The binder covers a patch of a cyanobacterial thioredoxin where loops meet a short helix. A tryptophan stands at one end, leucines and alanines give the middle a greasy character, and charged and polar side chains line the edges.

Target sequence: MVLSVNERTFKQEVLESSTPVLVHFWAPWCGLCRLISPILIRFQAESGQNVKLVSINADESLKLANTYRLTTLPTLILFEHGQVVHRLEGFHGRDDLQKAIKKMMLSTLVTTV

Starting binder, a 67-residue minibinder: NEAREVARGAALIFEIYKRQPSEKARRSMRRAIRALRRAIADEEDPELVRSARDLIRRMEDYLEANQ

Predicted structure:
Amino acid sequence: MVLSVNERTFKQEVLESSTPVLVHFWAPWCGLCRLISPILIRFQAESGQNVKLVSINADESLKLANTYRLTTLPTLILFEHGQVVHRLEGFHGRDDLQKAIKKMMLSTLVTTV
Amino acid sequence: NEAREVARGAALIFEIYKRQPSEKARRSMRRAIRALRRAIADEEDPELVRSARDLIRRMEDYLEANQ
């Protein structure tokens, strides 16, 4: 289950989290965002809860869209201790996303605890 | 300034919408226009208000041309 976060809860759930947080920026009109949701849920489960997955509806969080300079959807941002450590965007399909997530996790978060 | 952040966010979303048009995106764009209008309702900076109104006009023109 993915936690929904907005501008009111962002500081508490993302910036102040002691667990790394993978933020998924999406919108209801984004078809690719819908297709990747199961992939992100599977990743969270496989991480053994070492990564907190949250979703942010960019249509409803315009200030956050500005803060993180969104140019495409979906956009994934990995936070550690309130700092951006990875940013994945510009996906062309679900296979592209799967490869990007695996590469990110092998290089930094899951394997180097 | 909250109004400035909302206006910049709306502009970014508008650019993304133009690349991914859909019926759901039209409804979301109307919502963004309303949020922008609310954000500038109490704004005293005339340049920010003018810029935001220009953005609203461009968004509305786009929606009308692509209905």

All structures and outcomes here are computed, and none has been checked by experiment.

The binder's first helix runs across the patch, with Glu2 pairing with the target's Lys63 and Ile16 resting among the target's Trp29 and residues 70 to 73. Its second helix reaches Trp29 and Asp59. Each mutant is made from, and compared with, the best design so far, called the template. Replacements are always in the binder.

## Mutant 1: Ile13Leu and Ala35Phe

Predicted binding is improved. In the first helix, Leu13 keeps the isoleucine's contacts with the target's Ala58 and Ala65 and adds Leu62. From the second helix, Phe35 leans on that same leucine, which alanine only grazed. The binder's Tyr17 also gains a hydrogen bond to the target's Asp59. Better burial of Leu62 is a plausible cause, though the credit cannot be divided. Both replacements enter the template.

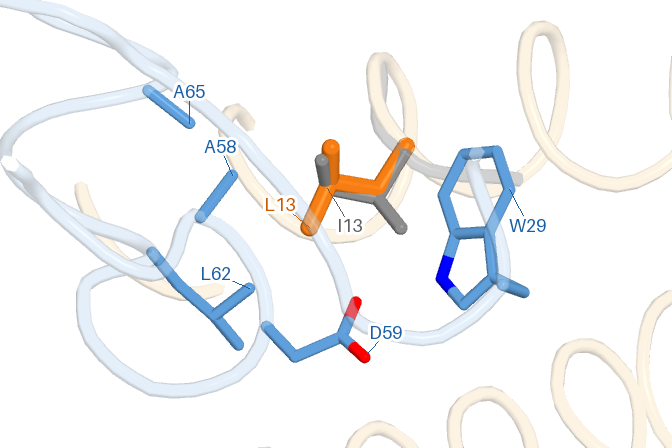
Ile13Leu near Trp29, Ala58, Asp59, Leu62 and Ala65, with the old side chain gray, the new one orange and the target's residues blue. In every panel, a dashed line is a polar contact in that particular model; the text follows the consensus of the predictions, so the two can differ.

## Mutant 2: Gly9Asn and Phe35Leu

The calculation strongly disfavors this pair and cannot place the binder with confidence. In the template, Gly9 lies just against the target's Leu62 and Asn66, where an asparagine may not fit. Leucine at 35 might also cover Leu62 less well than the ring. Either could be responsible.

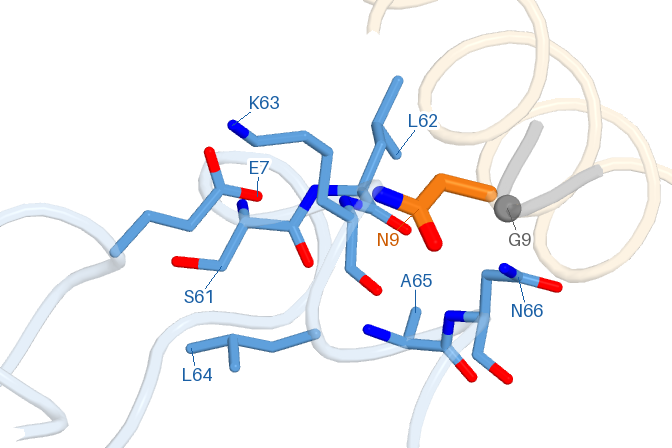
Gly9Asn laid onto the template's pose, near the target's Leu62, Lys63, Ala65 and Asn66.

## Mutant 3: Glu5Asp and Leu12Ile

Predicted affinity decreases sharply. The shorter Asp5 still touches the target's Lys63, but Ile12 meets Asn66 and Leu70 instead of Arg69, the leucine's partner. Isoleucine branches close to the backbone, which may suit this spot poorly, although the aspartate could contribute too.

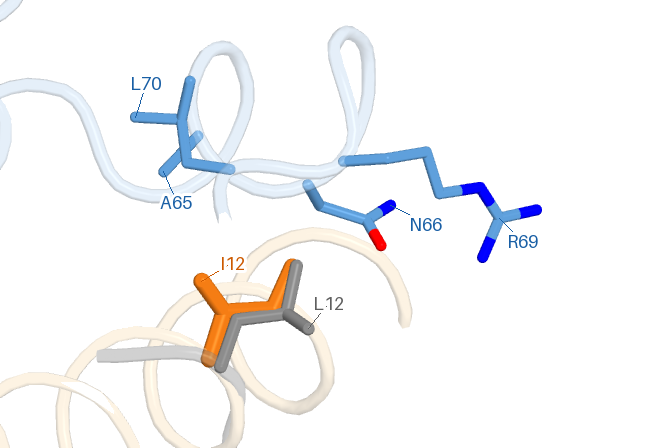
Leu12Ile beside the target's Ala65, Asn66, Arg69 and Leu70.

## Mutant 4: Ile16Lys

The predicted effect is strongly negative, and no reliable pose emerges. In the template, Ile16 nestles among the target's Trp29, Leu70, Thr71 and Thr72. Lysine would bring a charge into this largely nonpolar hollow with no acidic partner, a likely reason for the loss.

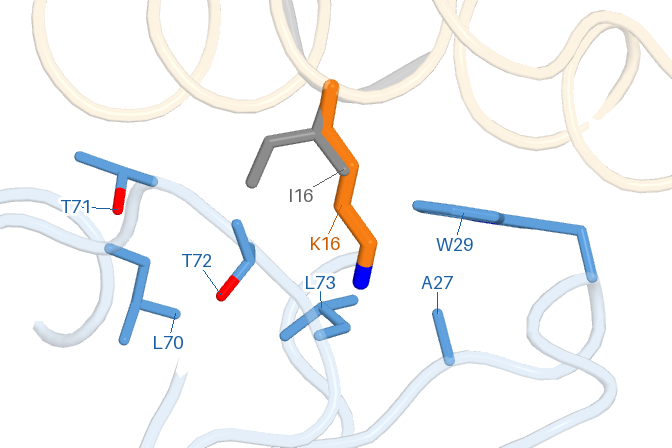
Ile16Lys overlaid on the template's pose, among the target's Trp29, Leu70, Thr71, Thr72 and Leu73.

## Mutant 5: Glu5Gln and Leu12Ala

Predicted binding is reduced. Gln5 lies against the target's Lys63 as the glutamate did. Ala12, however, gives up the leucine's contact with Arg69 and only brushes Leu70. A methyl group seems too short to reach the nonpolar stem of the arginine, but this pair alone cannot assign the cause.

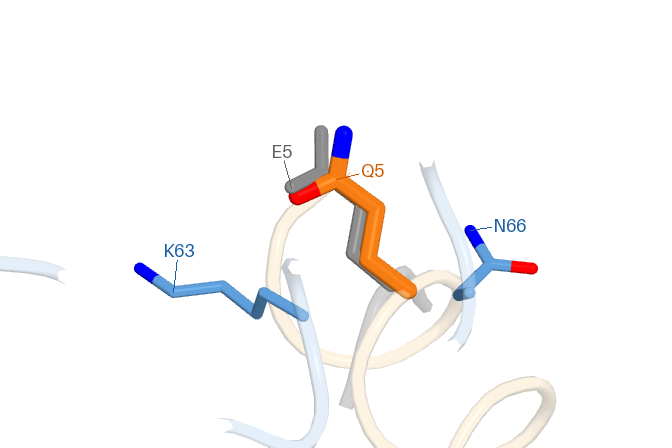
Glu5Gln next to the target's Lys63 and Asn66.

## Mutant 6: Lys24Tyr and Ser28Lys

This mutant is heavily disfavored by the calculation, and its position on the target is uncertain. In the template's second helix, Lys24 rests on the target's Trp29 and Ser28 hydrogen-bonds to Asp59. A lysine at 28 might seem a good match for that aspartate, but it needs far more room than serine, and the tyrosine adds bulk nearby.

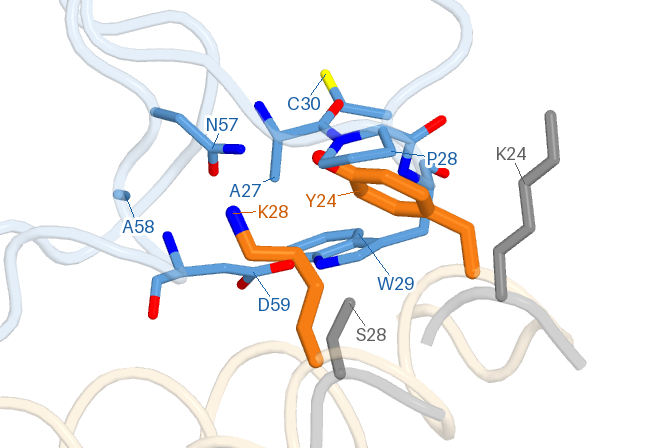
Lys24Tyr and Ser28Lys placed on the template's pose, near the target's Pro28, Trp29, Ala58 and Asp59.

## Mutant 7: Arg8Tyr

Predicted affinity decreases. Both side chains lie against the target's Asn66, and tyrosine even removes a positive charge from the vicinity of the target's Arg69. The contacts offer no explanation for the decline.

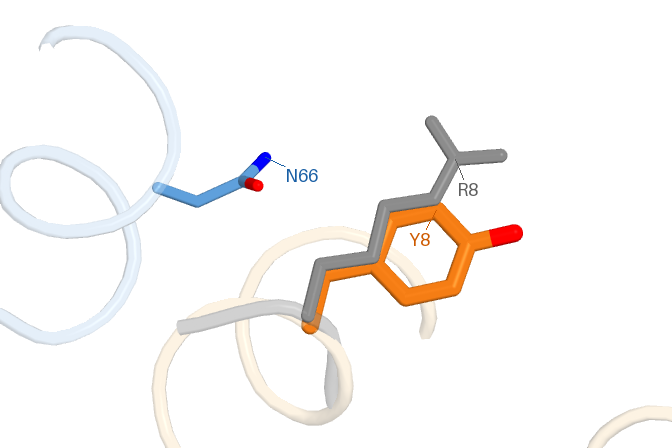
Arg8Tyr beside the target's Asn66.

## Mutant 8: Glu5Gln

Predicted binding is essentially unchanged, and the template keeps its glutamate. Either residue touches the target's Lys63, so the charge at position 5 appears dispensable. This also points to Leu12Ala as the source of the loss in mutant 5.

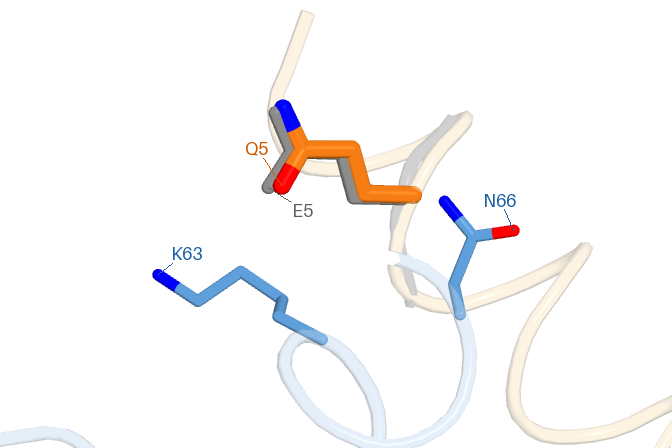
Glu5Gln alongside the target's Lys63 and Asn66.

## Mutant 9: Arg19Tyr and Ala25Val

The predicted effect is negative and large, leaving no trustworthy model of the complex. The template's Arg19 donates a hydrogen bond to the backbone of the target's Thr71, which tyrosine may be unable to reproduce. Ala25 sits against the target's Trp29, where a branched valine could be cramped.

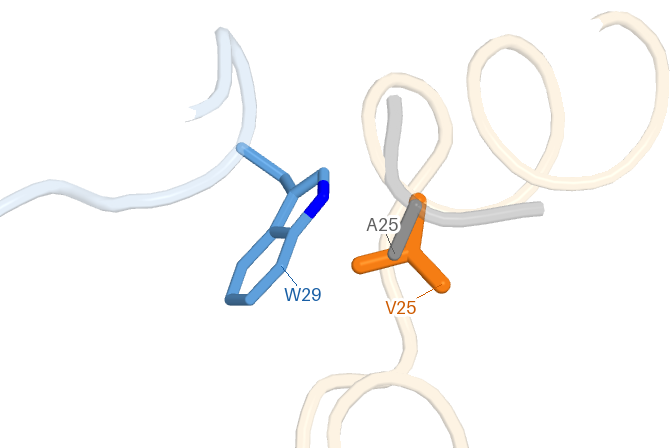
Ala25Val next to the target's Trp29.

## Mutant 10: Arg19Ser and Gln20Leu

The calculation disfavors these replacements. Ser19 loses the arginine's hydrogen bond to the target's Thr71 backbone and finds no lasting contact. In the loop after the first helix, Leu20 touches the target's Trp29 as glutamine did. The missing bond is the more obvious suspect, though neither change is tested alone.

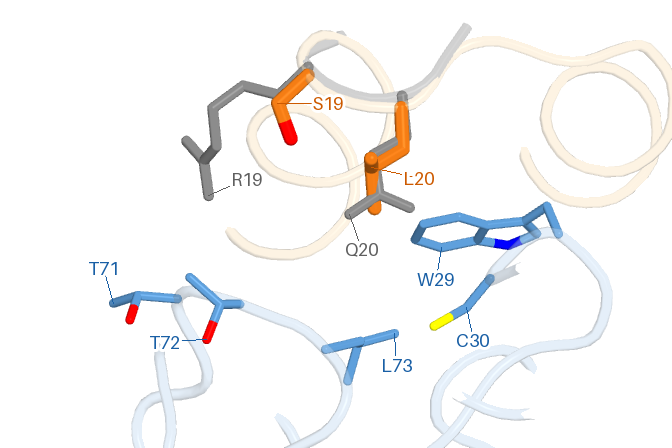
Arg19Ser and Gln20Leu near the target's Trp29, Thr71, Thr72 and Leu73.

## Mutant 11: Tyr17Asn

Predicted affinity increases greatly. Near the end of the first helix, Tyr17 lay against the target's Trp29 and hydrogen-bonded to Asp59. Asn17 keeps the tryptophan contact and loses that bond, while the binder's Ser28 gains a hydrogen bond to Trp29. The smaller residue may let the tryptophan settle better between the two helices, so a lost hydrogen bond need not be a net cost. Asn17 joins the template.

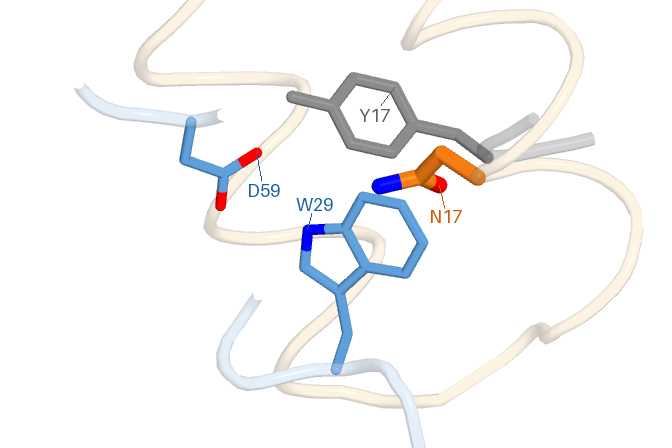
Tyr17Asn with the target's Trp29 and Asp59.

## Mutant 12: Glu2Arg and Lys24Pro

Predicted binding is much reduced. Arg2 trades the glutamate's salt bridge with the target's Lys63 for one with the target's Glu7. The binder's Glu5 takes over the pairing with Lys63, and Val6 loses touch with that lysine. Pro24 still meets the target's Trp29, but proline may strain the second helix. Either the rearrangement or the strain could account for the drop.

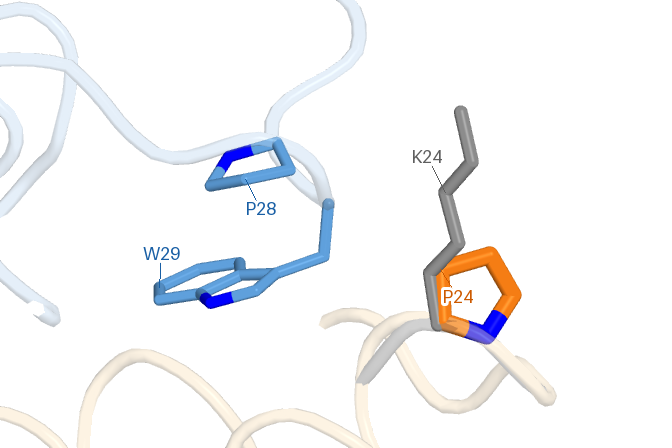
Lys24Pro beside the target's Pro28 and Trp29.

## Mutant 13: Ala10Leu and Ala25Glu

The calculation strongly disfavors the pair and finds no convincing pose. In the template, Ala10 skims the target's Leu62 and Ala25 lies against Trp29. Both replacements add bulk where space may be scarce, and glutamate also brings a charge up to the aromatic ring.

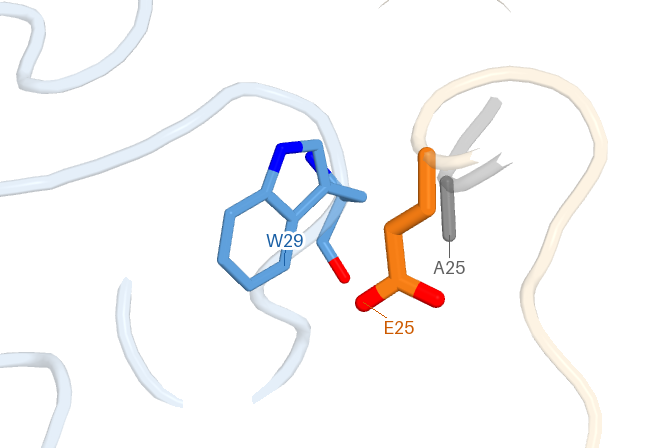
Ala25Glu superimposed on the template's pose, next to the target's Trp29.

## Mutant 14: Gln20His and Ala32Thr

The predicted effect is positive. His20 keeps the loop's contact with the target's Trp29, now ring against ring. In the second helix, Thr32 lightly touches the target's Leu62, where alanine had no consistent contact. The binder's Leu13 also comes to touch Trp29. A snugger enclosure of the tryptophan may explain the gain, but it belongs to the pair, and both are carried forward.

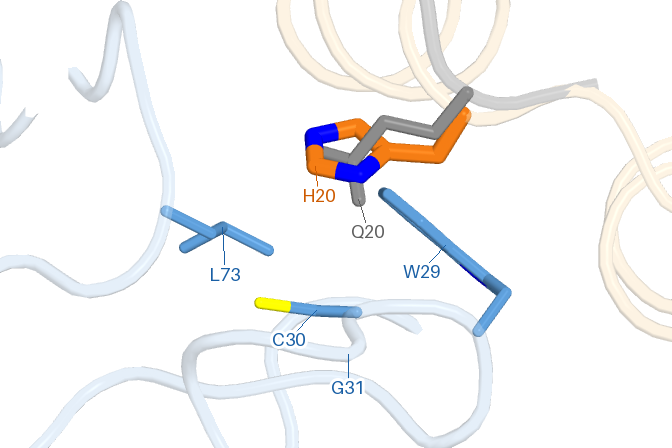
Gln20His near the target's Trp29, Cys30, Gly31 and Leu73.

## Mutant 15: Ala10Tyr and Lys24Trp

Predicted affinity falls steeply, and the binder's placement becomes unreliable. Large rings replace Ala10, at the edge of the target's Leu62, and Lys24, which lies on the target's Pro28 and Trp29. Crowding is a reasonable guess: this is the second such result for a larger residue at 10, and for a ring at 24, though always with another change.

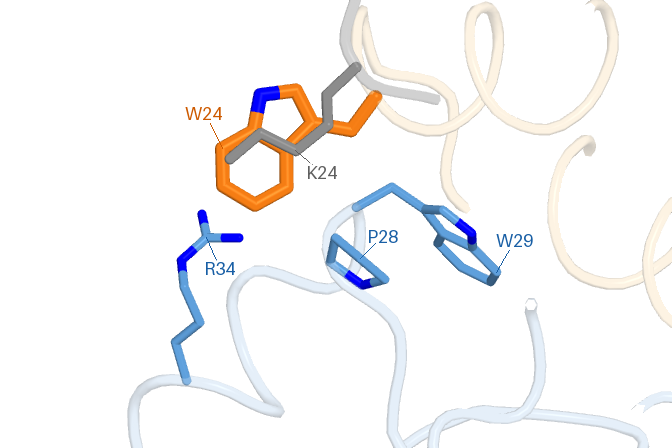
Lys24Trp beside the target's Pro28, Trp29 and Arg34.

## Mutant 16: Phe35Tyr

The predicted effect is neutral, so Phe35 stays. Both rings lie on the target's Leu62, and the added hydroxyl brings no evident benefit or penalty.

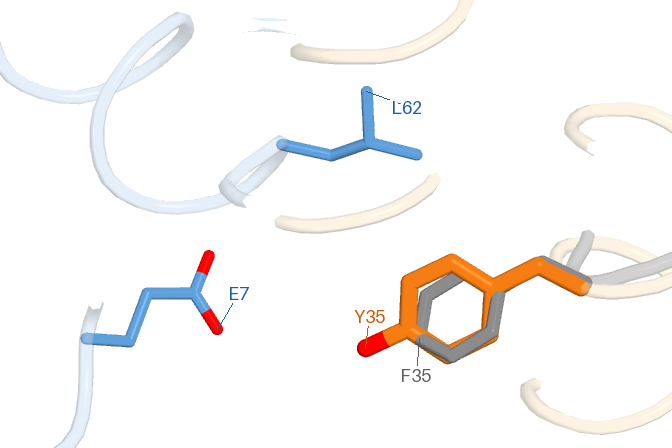
Phe35Tyr with the target's Glu7 and Leu62.

## Mutant 17: Lys24Gly

Predicted binding is about the same, and the template keeps its lysine. Glycine gives up the target's Pro28 and only grazes Trp29, but it also removes a positive charge near the target's Arg34. These effects may cancel, or both may be small. Losing the lysine is therefore unlikely to explain the earlier declines involving position 24.

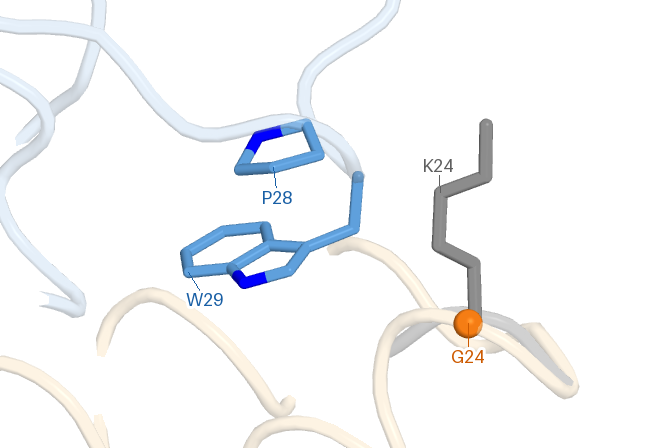
Lys24Gly next to the target's Pro28 and Trp29.

## What this target wants

The best design is mutant 14, which carries Ile13Leu, Tyr17Asn, Gln20His, Ala32Thr and Ala35Phe. Its interface is modelled with confidence, and its predicted binding is far better than that of the starting design.

Final sequence: NEAREVARGAALLFEINKRHPSEKARRSMRRTIRFLRRAIADEEDPELVRSARDLIRRMEDYLEANQ

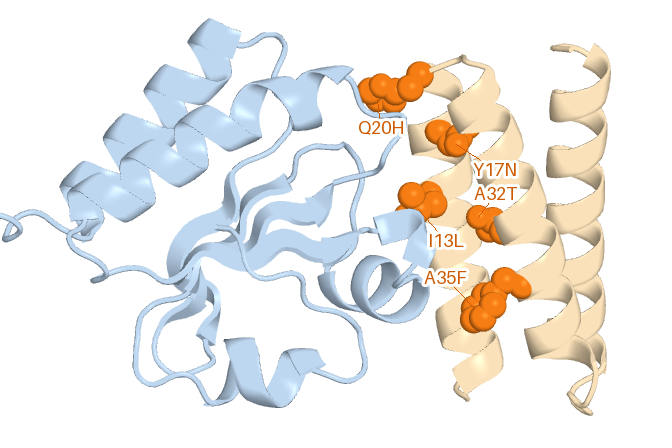
The final complex, with the target pale blue, the binder pale orange and the side chains that differ from the start as orange spheres.

The predictions favor a close fit around the target's Trp29, supplied by the binder's Leu13, Ile16, Asn17, His20, Ala25 and Ser28. The clearest lessons come from single replacements: position 16 prefers a nonpolar isoleucine to lysine, and position 17 does much better with a compact asparagine than with tyrosine. For the target's Leu62, the favored cover is leucine at 13 and either phenylalanine or tyrosine at 35.

Around this core, the predictions favor keeping Leu12 against the target's Arg69 and Arg8 against Asn66. The best design also retains hydrogen bonds from Arg19 to the Thr71 backbone and from Ser28 to Trp29 and Asp59, along with the salt bridge from Glu2 to Lys63. Position 5 tolerates glutamine, and position 24 tolerates glycine.

The calculations argue against a charge at 16 and, more tentatively because these changes came in pairs, against larger residues at 9, 10, 25 and 28, or an aromatic ring or proline at 24.